User: The target is arsenate reductase (glutathione/glutaredoxin) from Yarrowia.

Target sequence: MMTTAISPTTLRTWMDGAKRVCVVDVRDDDYNQGGHIRGAVNFPSANFTKSFEDLVETSASAEAVVFHCQFSQVRGPQCARYYESKIKALDSFKGQEVCVLSGGFNSWYDEFACTKYIER

Starting antibody Fv: VH: QVQLQQSGAELARPGASVKLSCKASGYTFTDYIINWVKQRTGQGLEWIGEIIISMDFAYYNEKFKGKATLTADKSSSTAYMQLSSLTSEDSAVYFCTRVLLDTKRNTYTLEYWGQGTLVTVSA VL: QAVVTQESALTTSPGETVTLTCRSSTGAVTIRHMPNWVQEKPDHLFTGLIGGTSTRVPGVPARFSGSLIGDKAALTITGAQTEDEAIYFCALVYDAEFVFGGGTKLTVL

Co-folded model of the target and the binder:
Amino acid sequence: MMTTAISPTTLRTWMDGAKRVCVVDVRDDDYNQGGHIRGAVNFPSANFTKSFEDLVETSASAEAVVFHCQFSQVRGPQCARYYESKIKALDSFKGQEVCVLSGGFNSWYDEFACTKYIER
Amino acid sequence: QVQLQQSGAELARPGASVKLSCKASGYTFTDYIINWVKQRTGQGLEWIGEIIISMDFAYYNEKFKGKATLTADKSSSTAYMQLSSLTSEDSAVYFCTRVLLDTKRNTYTLEYWGQGTLVTVSA
Amino acid sequence: QAVVTQESALTTSPGETVTLTCRSSTGAVTIRHMPNWVQEKPDHLFTGLIGGTSTRVPGVPARFSGSLIGDKAALTITGAQTEDEAIYFCALVYDAEFVFGGGTKLTVL
Repeated sequence: MMTTAISPTTLRTWMDGAKRVCVVDVRDDDYNQGGHIRGAVNFPSANFTKSFEDLVETSASAEAVVFHCQFSQVRGPQCARYYESKIKALDSFKGQEVCVLSGGFNSWYDEFACTKYIER
Repeated sequence: QVQLQQSGAELARPGASVKLSCKASGYTFTDYIINWVKQRTGQGLEWIGEIIISMDFAYYNEKFKGKATLTADKSSSTAYMQLSSLTSEDSAVYFCTRVLLDTKRNTYTLEYWGQGTLVTVSA
Repeated sequence: QAVVTQESALTTSPGETVTLTCRSSTGAVTIRHMPNWVQEKPDHLFTGLIGGTSTRVPGVPARFSGSLIGDKAALTITGAQTEDEAIYFCALVYDAEFVFGGGTKLTVL
């Protein structure tokens, strides 16, 4: 089990379907500049390890958890890796997909600006 | 220029501890993960574990839990591995390597390697 | 536990194409194993070549290519050169941990 990247199109498809998806926006002071992905929860990367238990509760029913930051180059992938390593010991999370949104919020905005897939 | 400069050879007695260092330069230290790898003479490579520098979080191969402790000092861009309760089985060359998580290509790549640190444990 | 198997030795000549393989004891090697290829030259000089099956590390010569062939990961050297004489390790990911093969000693004569 290793963290995988997914495209904005794939995430949109999951959000429109029956898949239970938890989108985790790990942006810090840059959170919500330009909006955020519809229904995303914010767990800032600067305090991610301290917020982990709250995230576990929030993501417990999800079939997939999708991490992202602004560009998904550093913060998103690292938070996803930490989460994946920590849930490995949790039986109730067996089979949960841990993903990174390729290109982060920047790529999401490029594709879905002015649509219902962005909230303010 | 990405470089991982490792500390010099260690000679230790059984039961002792040693702390190896891996100084990074040429890139933003906190943007990457550091892995540690063991190479015994005449035997292949073993993955010891990783440290996510930005989160000060280490994850270990089960075989090395209790043996290895991974830490880092962000201010000096240096990763450390402490080996405790040394035995002759710990005699090996130890490497640090920088890992790239490339989300565009969905890859986890052992890119750049340090030159290795020889640890010799003798009675 | 998973065992990663490589040819122990191969011999080629300058200008020839040679392919090294990497097999998993658990079944077919896939992109989710994130195959890595690493070169070891004398004095413990390790260089990453390939990650994620086929992605070259920046600066690695184009003659090195990675792929999946059948059930194995493969490293192909197209137009081998004398400086390519080295030991080549593959590494596969299982449960977020790397497992290394035993290494292939490539001789270029």

Model: Every structure here, and every gain, loss or tie in binding, is a computed estimate rather than a measurement.

User: Number each chain sequentially, with H: for heavy, L: for light and no prefix for the target. Does H:p.Ile33Phe reduce binding?

Model: No, it increases predicted binding. In CDR-H1, H:Ile33 only grazes target Arg81, whereas phenylalanine rests against both Gln78 and Arg81. The larger ring probably covers this stretch of helix better, although H:Asp31 and H:Ile52 lose contacts with Gln78. This variant becomes the running best, on which the next trial builds.

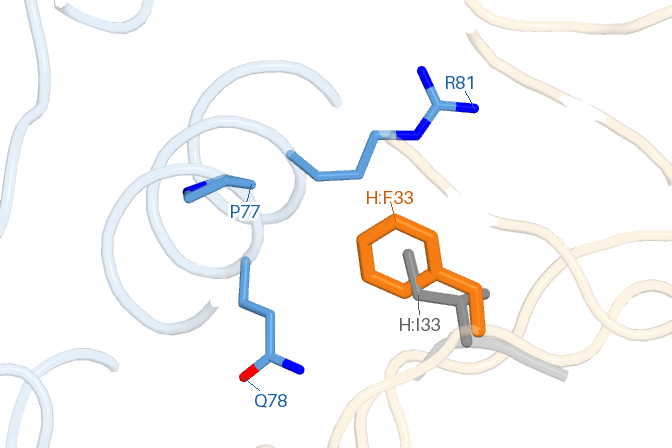
H:p.Ile33Phe is shown with the old side chain gray, the new one orange, and target Pro77, Gln78 and Arg81 blue. Only one of the repeated predictions is pictured each time, with dashes for its possible hydrogen bonds; the description keeps to bonds found in a majority of the models.

User: Characterise the outcome of H:p.Asp31Asn, H:p.Tyr32Asp and H:p.Asn106Ile together.

Model: Greatly impaired binding is predicted. H:Ile106 trades a hydrogen bond to the target's Ala5 backbone for packing against Ala5 and Val100, and nearby H:Thr103 loses its bond to Ser72. H:Asn31 gains a backbone bond to Gln78 as H:Thr30 loses one, while H:Asp32 makes no lasting contact. The added packing may not repay the lost CDR-H3 bonds.

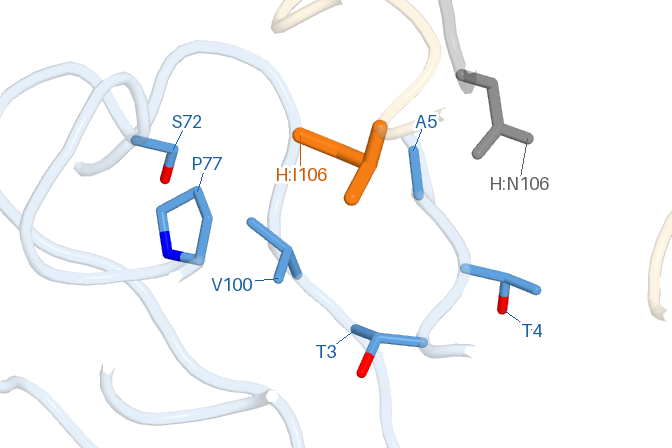
H:p.Asn106Ile is shown with target Ala5, Ser72 and Val100.

User: Claim: a variant with H:p.Phe33Asp, L:p.Arg32Ala and L:p.Asp95Ser binds about as well as the running best. True or false?

Model: False; it is predicted to bind far worse. H:Asp33 forms a salt bridge with target Arg81 but gives up the ring's packing. L:Ser95 loses the salt bridge and backbone bond to Lys88, and L:Ala32 loses a faint touch on Met1 and Met2. A new charge pair apparently cannot cover these losses.

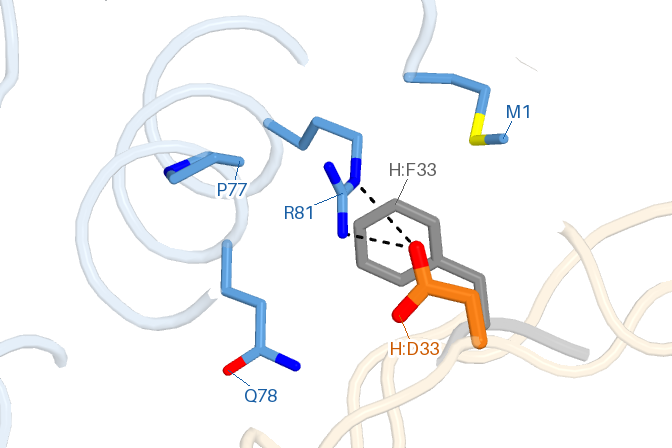
H:p.Phe33Asp is shown with target Gln78 and Arg81.

User: Any binding penalty from L:p.Met34Tyr?

Model: None is predicted, and no bonus either. This CDR-L1 tyrosine lies against target Met2, as methionine does, and adds a hydrogen bond to the Thr3 backbone. That bond may only repay the cost of taking polar groups out of water. The running best keeps methionine.

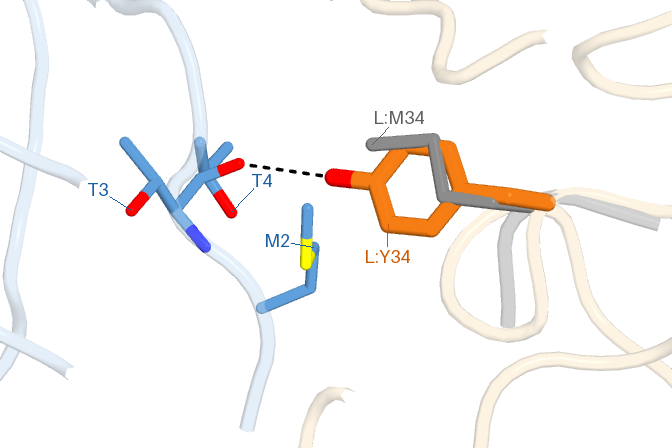
L:p.Met34Tyr appears with target Met2, Thr3 and Thr4.

User: Good or bad for binding: H:p.Glu50Leu?

Model: Neither, by prediction. The CDR-H2 salt bridge to target Arg81 disappears, and leucine merely brushes Gln78. The antibody also docks differently, so the tie does not show that the bridge is dispensable in the original arrangement. The mutation is not kept.

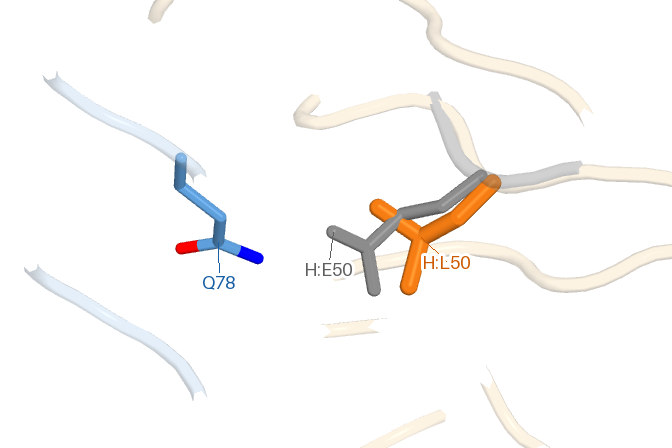
H:p.Glu50Leu appears with target Gln78, the old binder overlaid on the new pose.

User: Does combining H:p.Glu50Ser, L:p.Met34Trp and L:p.Asp95Gln reduce binding?

Model: Yes, it sharply reduces predicted binding. The antibody sits differently, with no bridge from H:Ser50 to target Arg81. L:Trp34 meets Phe71 and Gln73 instead of Met2, and L:Gln95 leaves Lys88 for Gln73, Pro77 and Arg81. With so much rearranged, no single mutation can be blamed.

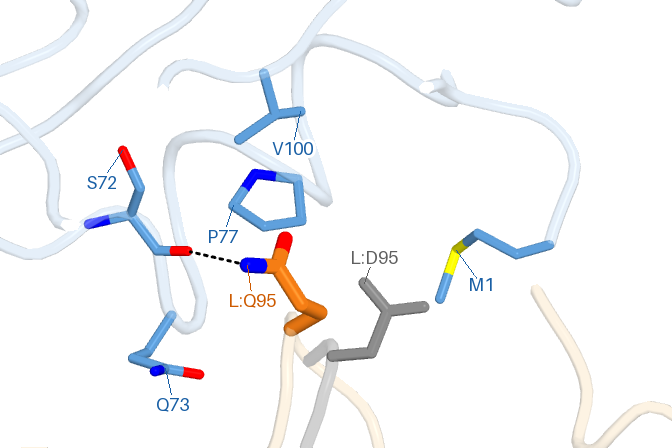
L:p.Asp95Gln appears with target Gln73 and Pro77, the old binder overlaid on the new pose.

User: Characterise the effect of H:p.Ile52Glu, H:p.Phe57Leu and L:p.Val93Pro.

Model: Severely impaired binding, as modelled. In an altered pose, H:Glu52 loses isoleucine's packing against target Arg81 and Tyr82. H:Leu57 retains Tyr82 but not Ser85 or Lys86, and L:Pro93 no longer meets Met2. This suggests that the helix prefers broad nonpolar cover from CDR-H2, though the proline could also contribute.

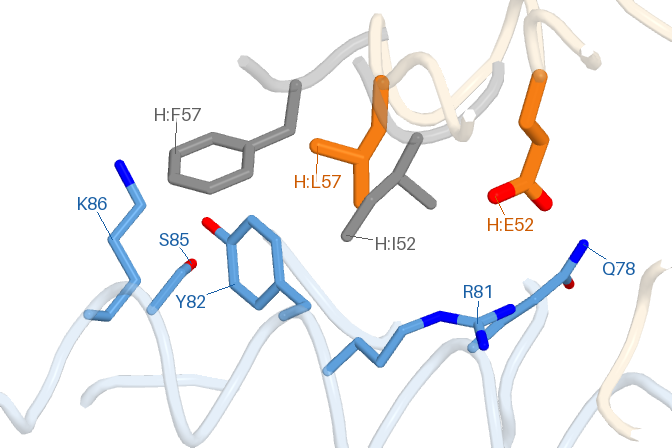
H:p.Phe57Leu and H:p.Ile52Glu are drawn with target Arg81, Tyr82, Ser85 and Lys86.

User: Claim: H:p.Leu101Thr, H:p.Asn106Thr and H:p.Tyr108Gln together leave binding about equal to the running best. True or false?

Model: False; computed binding is much worse. H:Thr101 scarcely reaches target Pro77, which leucine covers, and H:Gln108 exchanges packing against Met2 for a hydrogen bond to Arg81. H:Thr106 touches Thr4 but lacks the bond to Ala5. Smaller, more polar residues at H:101 and H:108 plausibly deprive CDR-H3 of useful hydrophobic contact.

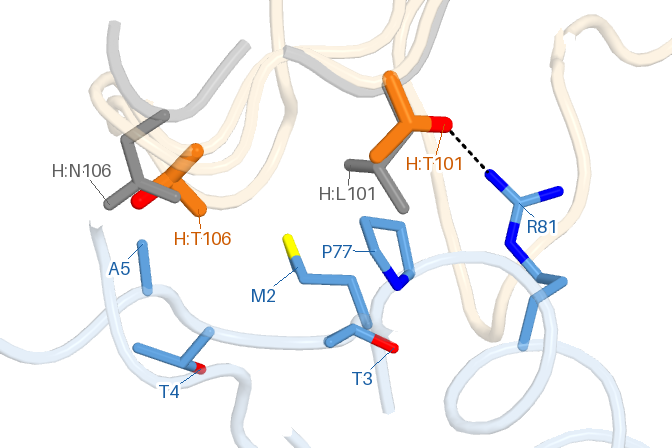
H:p.Asn106Thr and H:p.Leu101Thr are drawn with target Thr4, Ala5 and Pro77.

User: Any penalty from H:p.Phe57Met, L:p.Asp95Ser and L:p.Ala96Ser?

Model: Yes, a predicted penalty. H:Met57 reaches the same helix residues as phenylalanine, and L:Ser96 adds a side-chain hydrogen bond to target Arg81. However, L:Ser95 holds Lys88 only through a backbone bond, without the salt bridge or packing. That loss, or methionine's greater flexibility, may outweigh the addition.

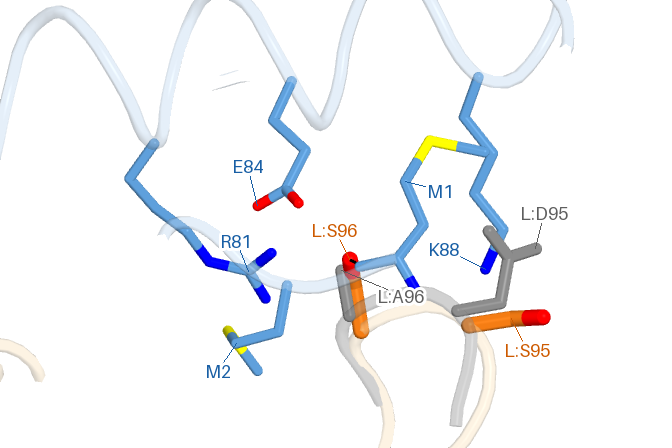
L:p.Ala96Ser and L:p.Asp95Ser are drawn with target Met1, Arg81 and Lys88.

User: Good or bad: H:p.Ser54Val, H:p.Asn106Gly and L:p.Ala96Gly?

Model: Bad for predicted binding. H:Val54 replaces a hydrogen bond to target Gln78 with simple packing, and H:Gly106 lets go of Ala5. L:Gly96 preserves the backbone bonds to Met1 and Arg81, so the missing heavy-chain hydrogen bonds seem the likelier cause.

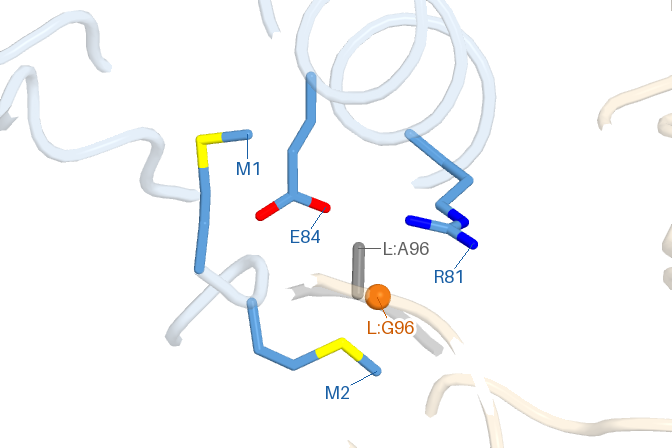
L:p.Ala96Gly is shown with target Met1 and Arg81.

User: Do H:p.Leu101Tyr, L:p.Tyr94Thr and L:p.Ala96Gly reduce binding?

Model: No, predicted binding holds. H:Tyr101 keeps the contact with target Pro77 and adds packing and a hydrogen bond at Thr3. Neither residue at L:94 engages the target steadily, and L:Gly96 keeps the bond to Arg81 but here loses the one to Met1. There appears to be room for a ring at H:101, but the running best still carries only H:p.Ile33Phe.

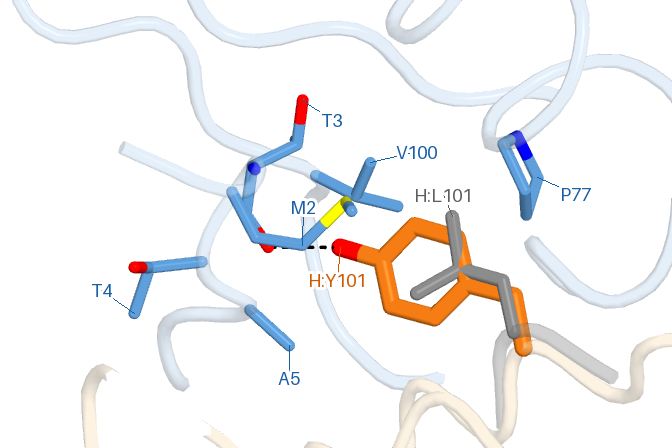
H:p.Leu101Tyr is shown with target Thr3 and Pro77.

User: Characterise the outcome of H:p.Asp31Ala, H:p.Leu101Ile and H:p.Tyr108Arg.

Model: Strongly impaired binding is expected. H:Arg108 abandons target Met2 and brings a positive charge close to Arg81, where repulsion is likely. H:Ile101 makes only glancing contact with Pro77, while H:Ala31 still meets Val74. The disturbance spreads, as H:Asn106 loses its bond to Ala5 and L:Val93 loses Met2.

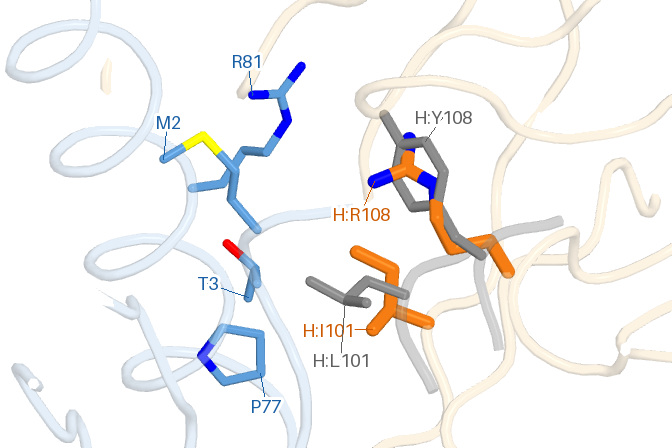
H:p.Tyr108Arg and H:p.Leu101Ile appear with target Met2, Pro77 and Arg81.

User: Claim: the variant with H:p.Thr103Ser, L:p.Met34Tyr and L:p.Ala96Gly roughly matches the running best. True or false?

Model: False; it is predicted to bind better and becomes the running best. H:Ser103 keeps threonine's bond to the target's Ser72 backbone, gives up Pro77 and gains a backbone bond to Ser102. L:Tyr34 again bonds to Thr3, and L:Gly96 maintains alanine's backbone bonds. The smaller serine may let CDR-H3 settle closer, as H:Leu101 now rests against Thr3 and H:Asn106 against Ala5. Still, the tyrosine is neutral alone and the other mutations are not isolated, so credit belongs to the combination.

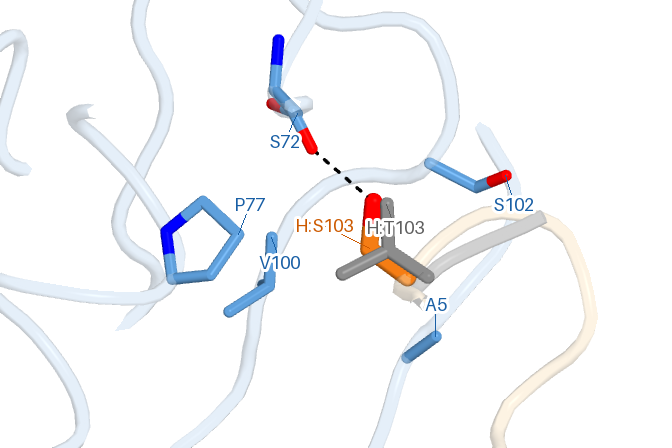
H:p.Thr103Ser appears with target Ser72, Pro77, Val100 and Ser102.

User: Any penalty from H:p.Phe33Val, H:p.Ile52Gln and L:p.Arg32Thr?

Model: Yes, a large predicted penalty. The variant cannot be placed reliably on the target, so its contacts are unknown. In the running best, H:Phe33 and H:Ile52 together cover target Gln78, Arg81 and Tyr82, while L:Arg32 holds Met2 and Thr4. Disrupting both patches at once may be too costly.

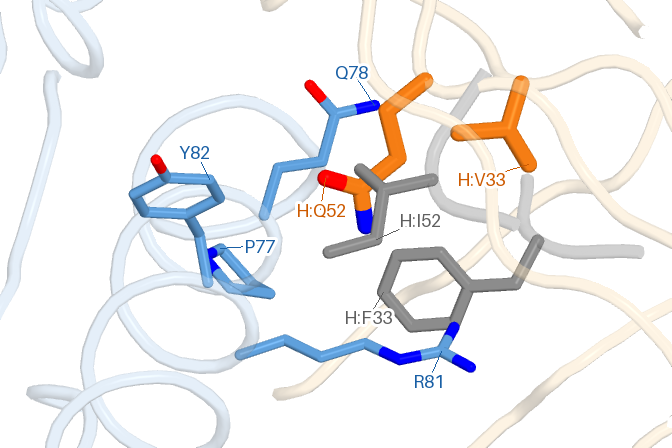
H:p.Ile52Gln and H:p.Phe33Val appear with target Gln78, Arg81 and Tyr82.

User: Good or bad: H:p.Tyr59Gln, H:p.Leu101Phe and H:p.Tyr108Phe?

Model: Good for predicted binding, and all three join the running best. Where leucine meets target Thr3 and Pro77, H:Phe101 lies against Ala5, Pro77 and Val100, a nonpolar cluster suited to a ring. H:Phe108 keeps Met2 and adds Thr3. H:Gln59 retains Ser85 but loses tyrosine's contacts with Lys88. Fuller hydrophobic packing by CDR-H3 is a reasonable explanation, though the individual contributions are unresolved.

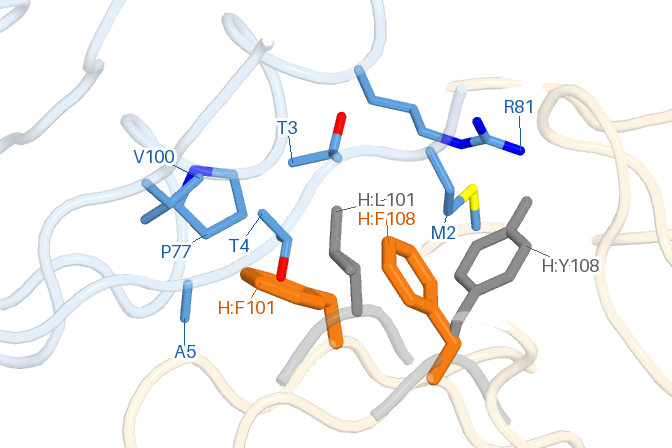
H:p.Leu101Phe and H:p.Tyr108Phe are drawn with target Met2, Thr3, Ala5, Pro77 and Val100.

User: Does H:p.Ser103Tyr reduce binding?

Model: Yes, modelled binding falls steeply. Tyrosine spreads over target Ser72, Gln73, Ser102 and Gly103 and bonds to the Phe71 backbone, but serine's hydrogen bonds to Ser72 and Ser102 vanish. H:Asn106 also loses a bond to Thr4. Since both serine and threonine bond to Ser72, these target loops seem to favor a short hydroxyl side chain over wider contact.

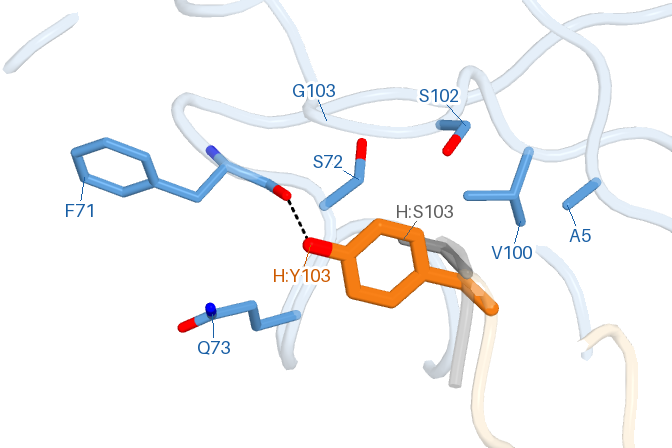
H:p.Ser103Tyr is drawn with target Phe71, Ser72, Gln73 and Ser102.

User: Characterise the effect of H:p.Phe57Met, L:p.Arg32Thr and L:p.Gly96Asp.

Model: Predicted binding is heavily impaired. L:Asp96 gains salt bridges to target Arg81 and Lys88, but sits near the negative Glu84 and lacks glycine's backbone bond to Arg81. L:Thr32 releases Met2 and Thr4, and CDR-H3 loses contacts with Thr3 and Thr4, while H:Met57 keeps phenylalanine's partners. Repulsion and a looser hold on the target's N-terminus may both contribute.

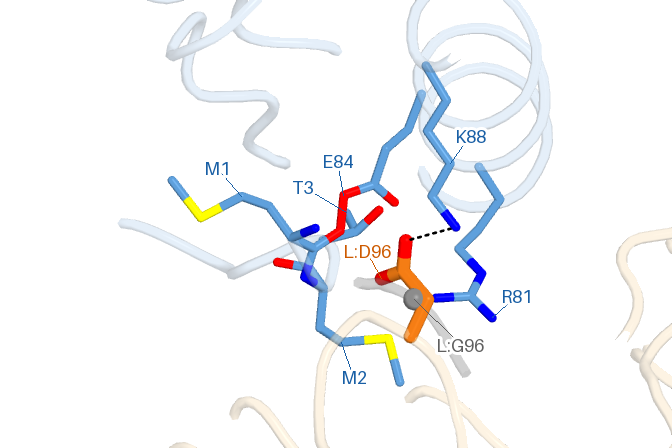
L:p.Gly96Asp is drawn with target Met2, Arg81, Glu84 and Lys88.

User: Which design is best overall, and what does this target want from a binder?

Model: The best design is: VH: QVQLQQSGAELARPGASVKLSCKASGYTFTDYFINWVKQRTGQGLEWIGEIIISMDFAQYNEKFKGKATLTADKSSSTAYMQLSSLTSEDSAVYFCTRVLFDSKRNTFTLEYWGQGTLVTVSA VL: QAVVTQESALTTSPGETVTLTCRSSTGAVTIRHYPNWVQEKPDHLFTGLIGGTSTRVPGVPARFSGSLIGDKAALTITGAQTEDEAIYFCALVYDGEFVFGGGTKLTVL

It carries H:p.Ile33Phe, H:p.Tyr59Gln, H:p.Leu101Phe, H:p.Thr103Ser, H:p.Tyr108Phe, L:p.Met34Tyr and L:p.Ala96Gly. Its predicted binding is far better than the starting design's, and its interface is modelled with confidence.

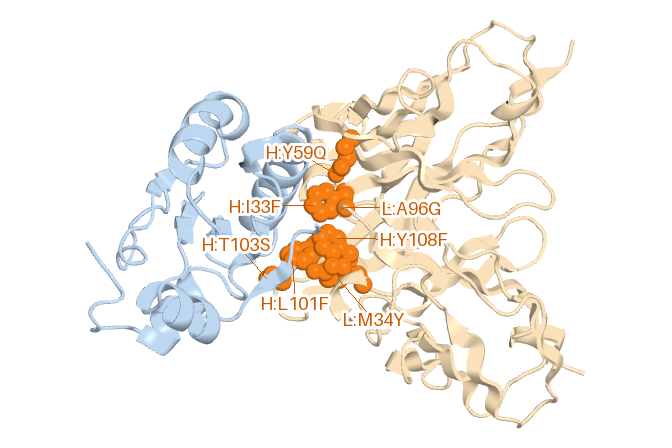
The whole final complex shows the target in pale blue, the binder in pale orange and side chains that differ from the start as orange spheres.

The predictions favor nonpolar cover along the target helix from Gln78 to Lys86, supplied by H:Phe33, H:Ile52, H:Phe57 and the never-varied H:Met55. Polar partners accompany it, with H:Ser54 at Gln78, H:Glu50 at Arg81, and L:Asp95 and L:Glu97 at Lys88.

In CDR-H3, they favor a hydrophobic ring at H:101 against Ala5, Pro77 and Val100, another at H:108 against Met2, and small hydrogen-bonding residues at H:103 and H:106. L:Arg32 and L:Tyr34 help hold the target's N-terminus.

They disfavor a bulky ring at H:103 and, on the less direct evidence of combined mutations, polar replacements for the packing residues, a positive charge at H:108 near Arg81, or a negative one at L:96 near Glu84. An added hydrogen bond or salt bridge is no guarantee of better predicted binding, especially when existing contacts are lost to make it.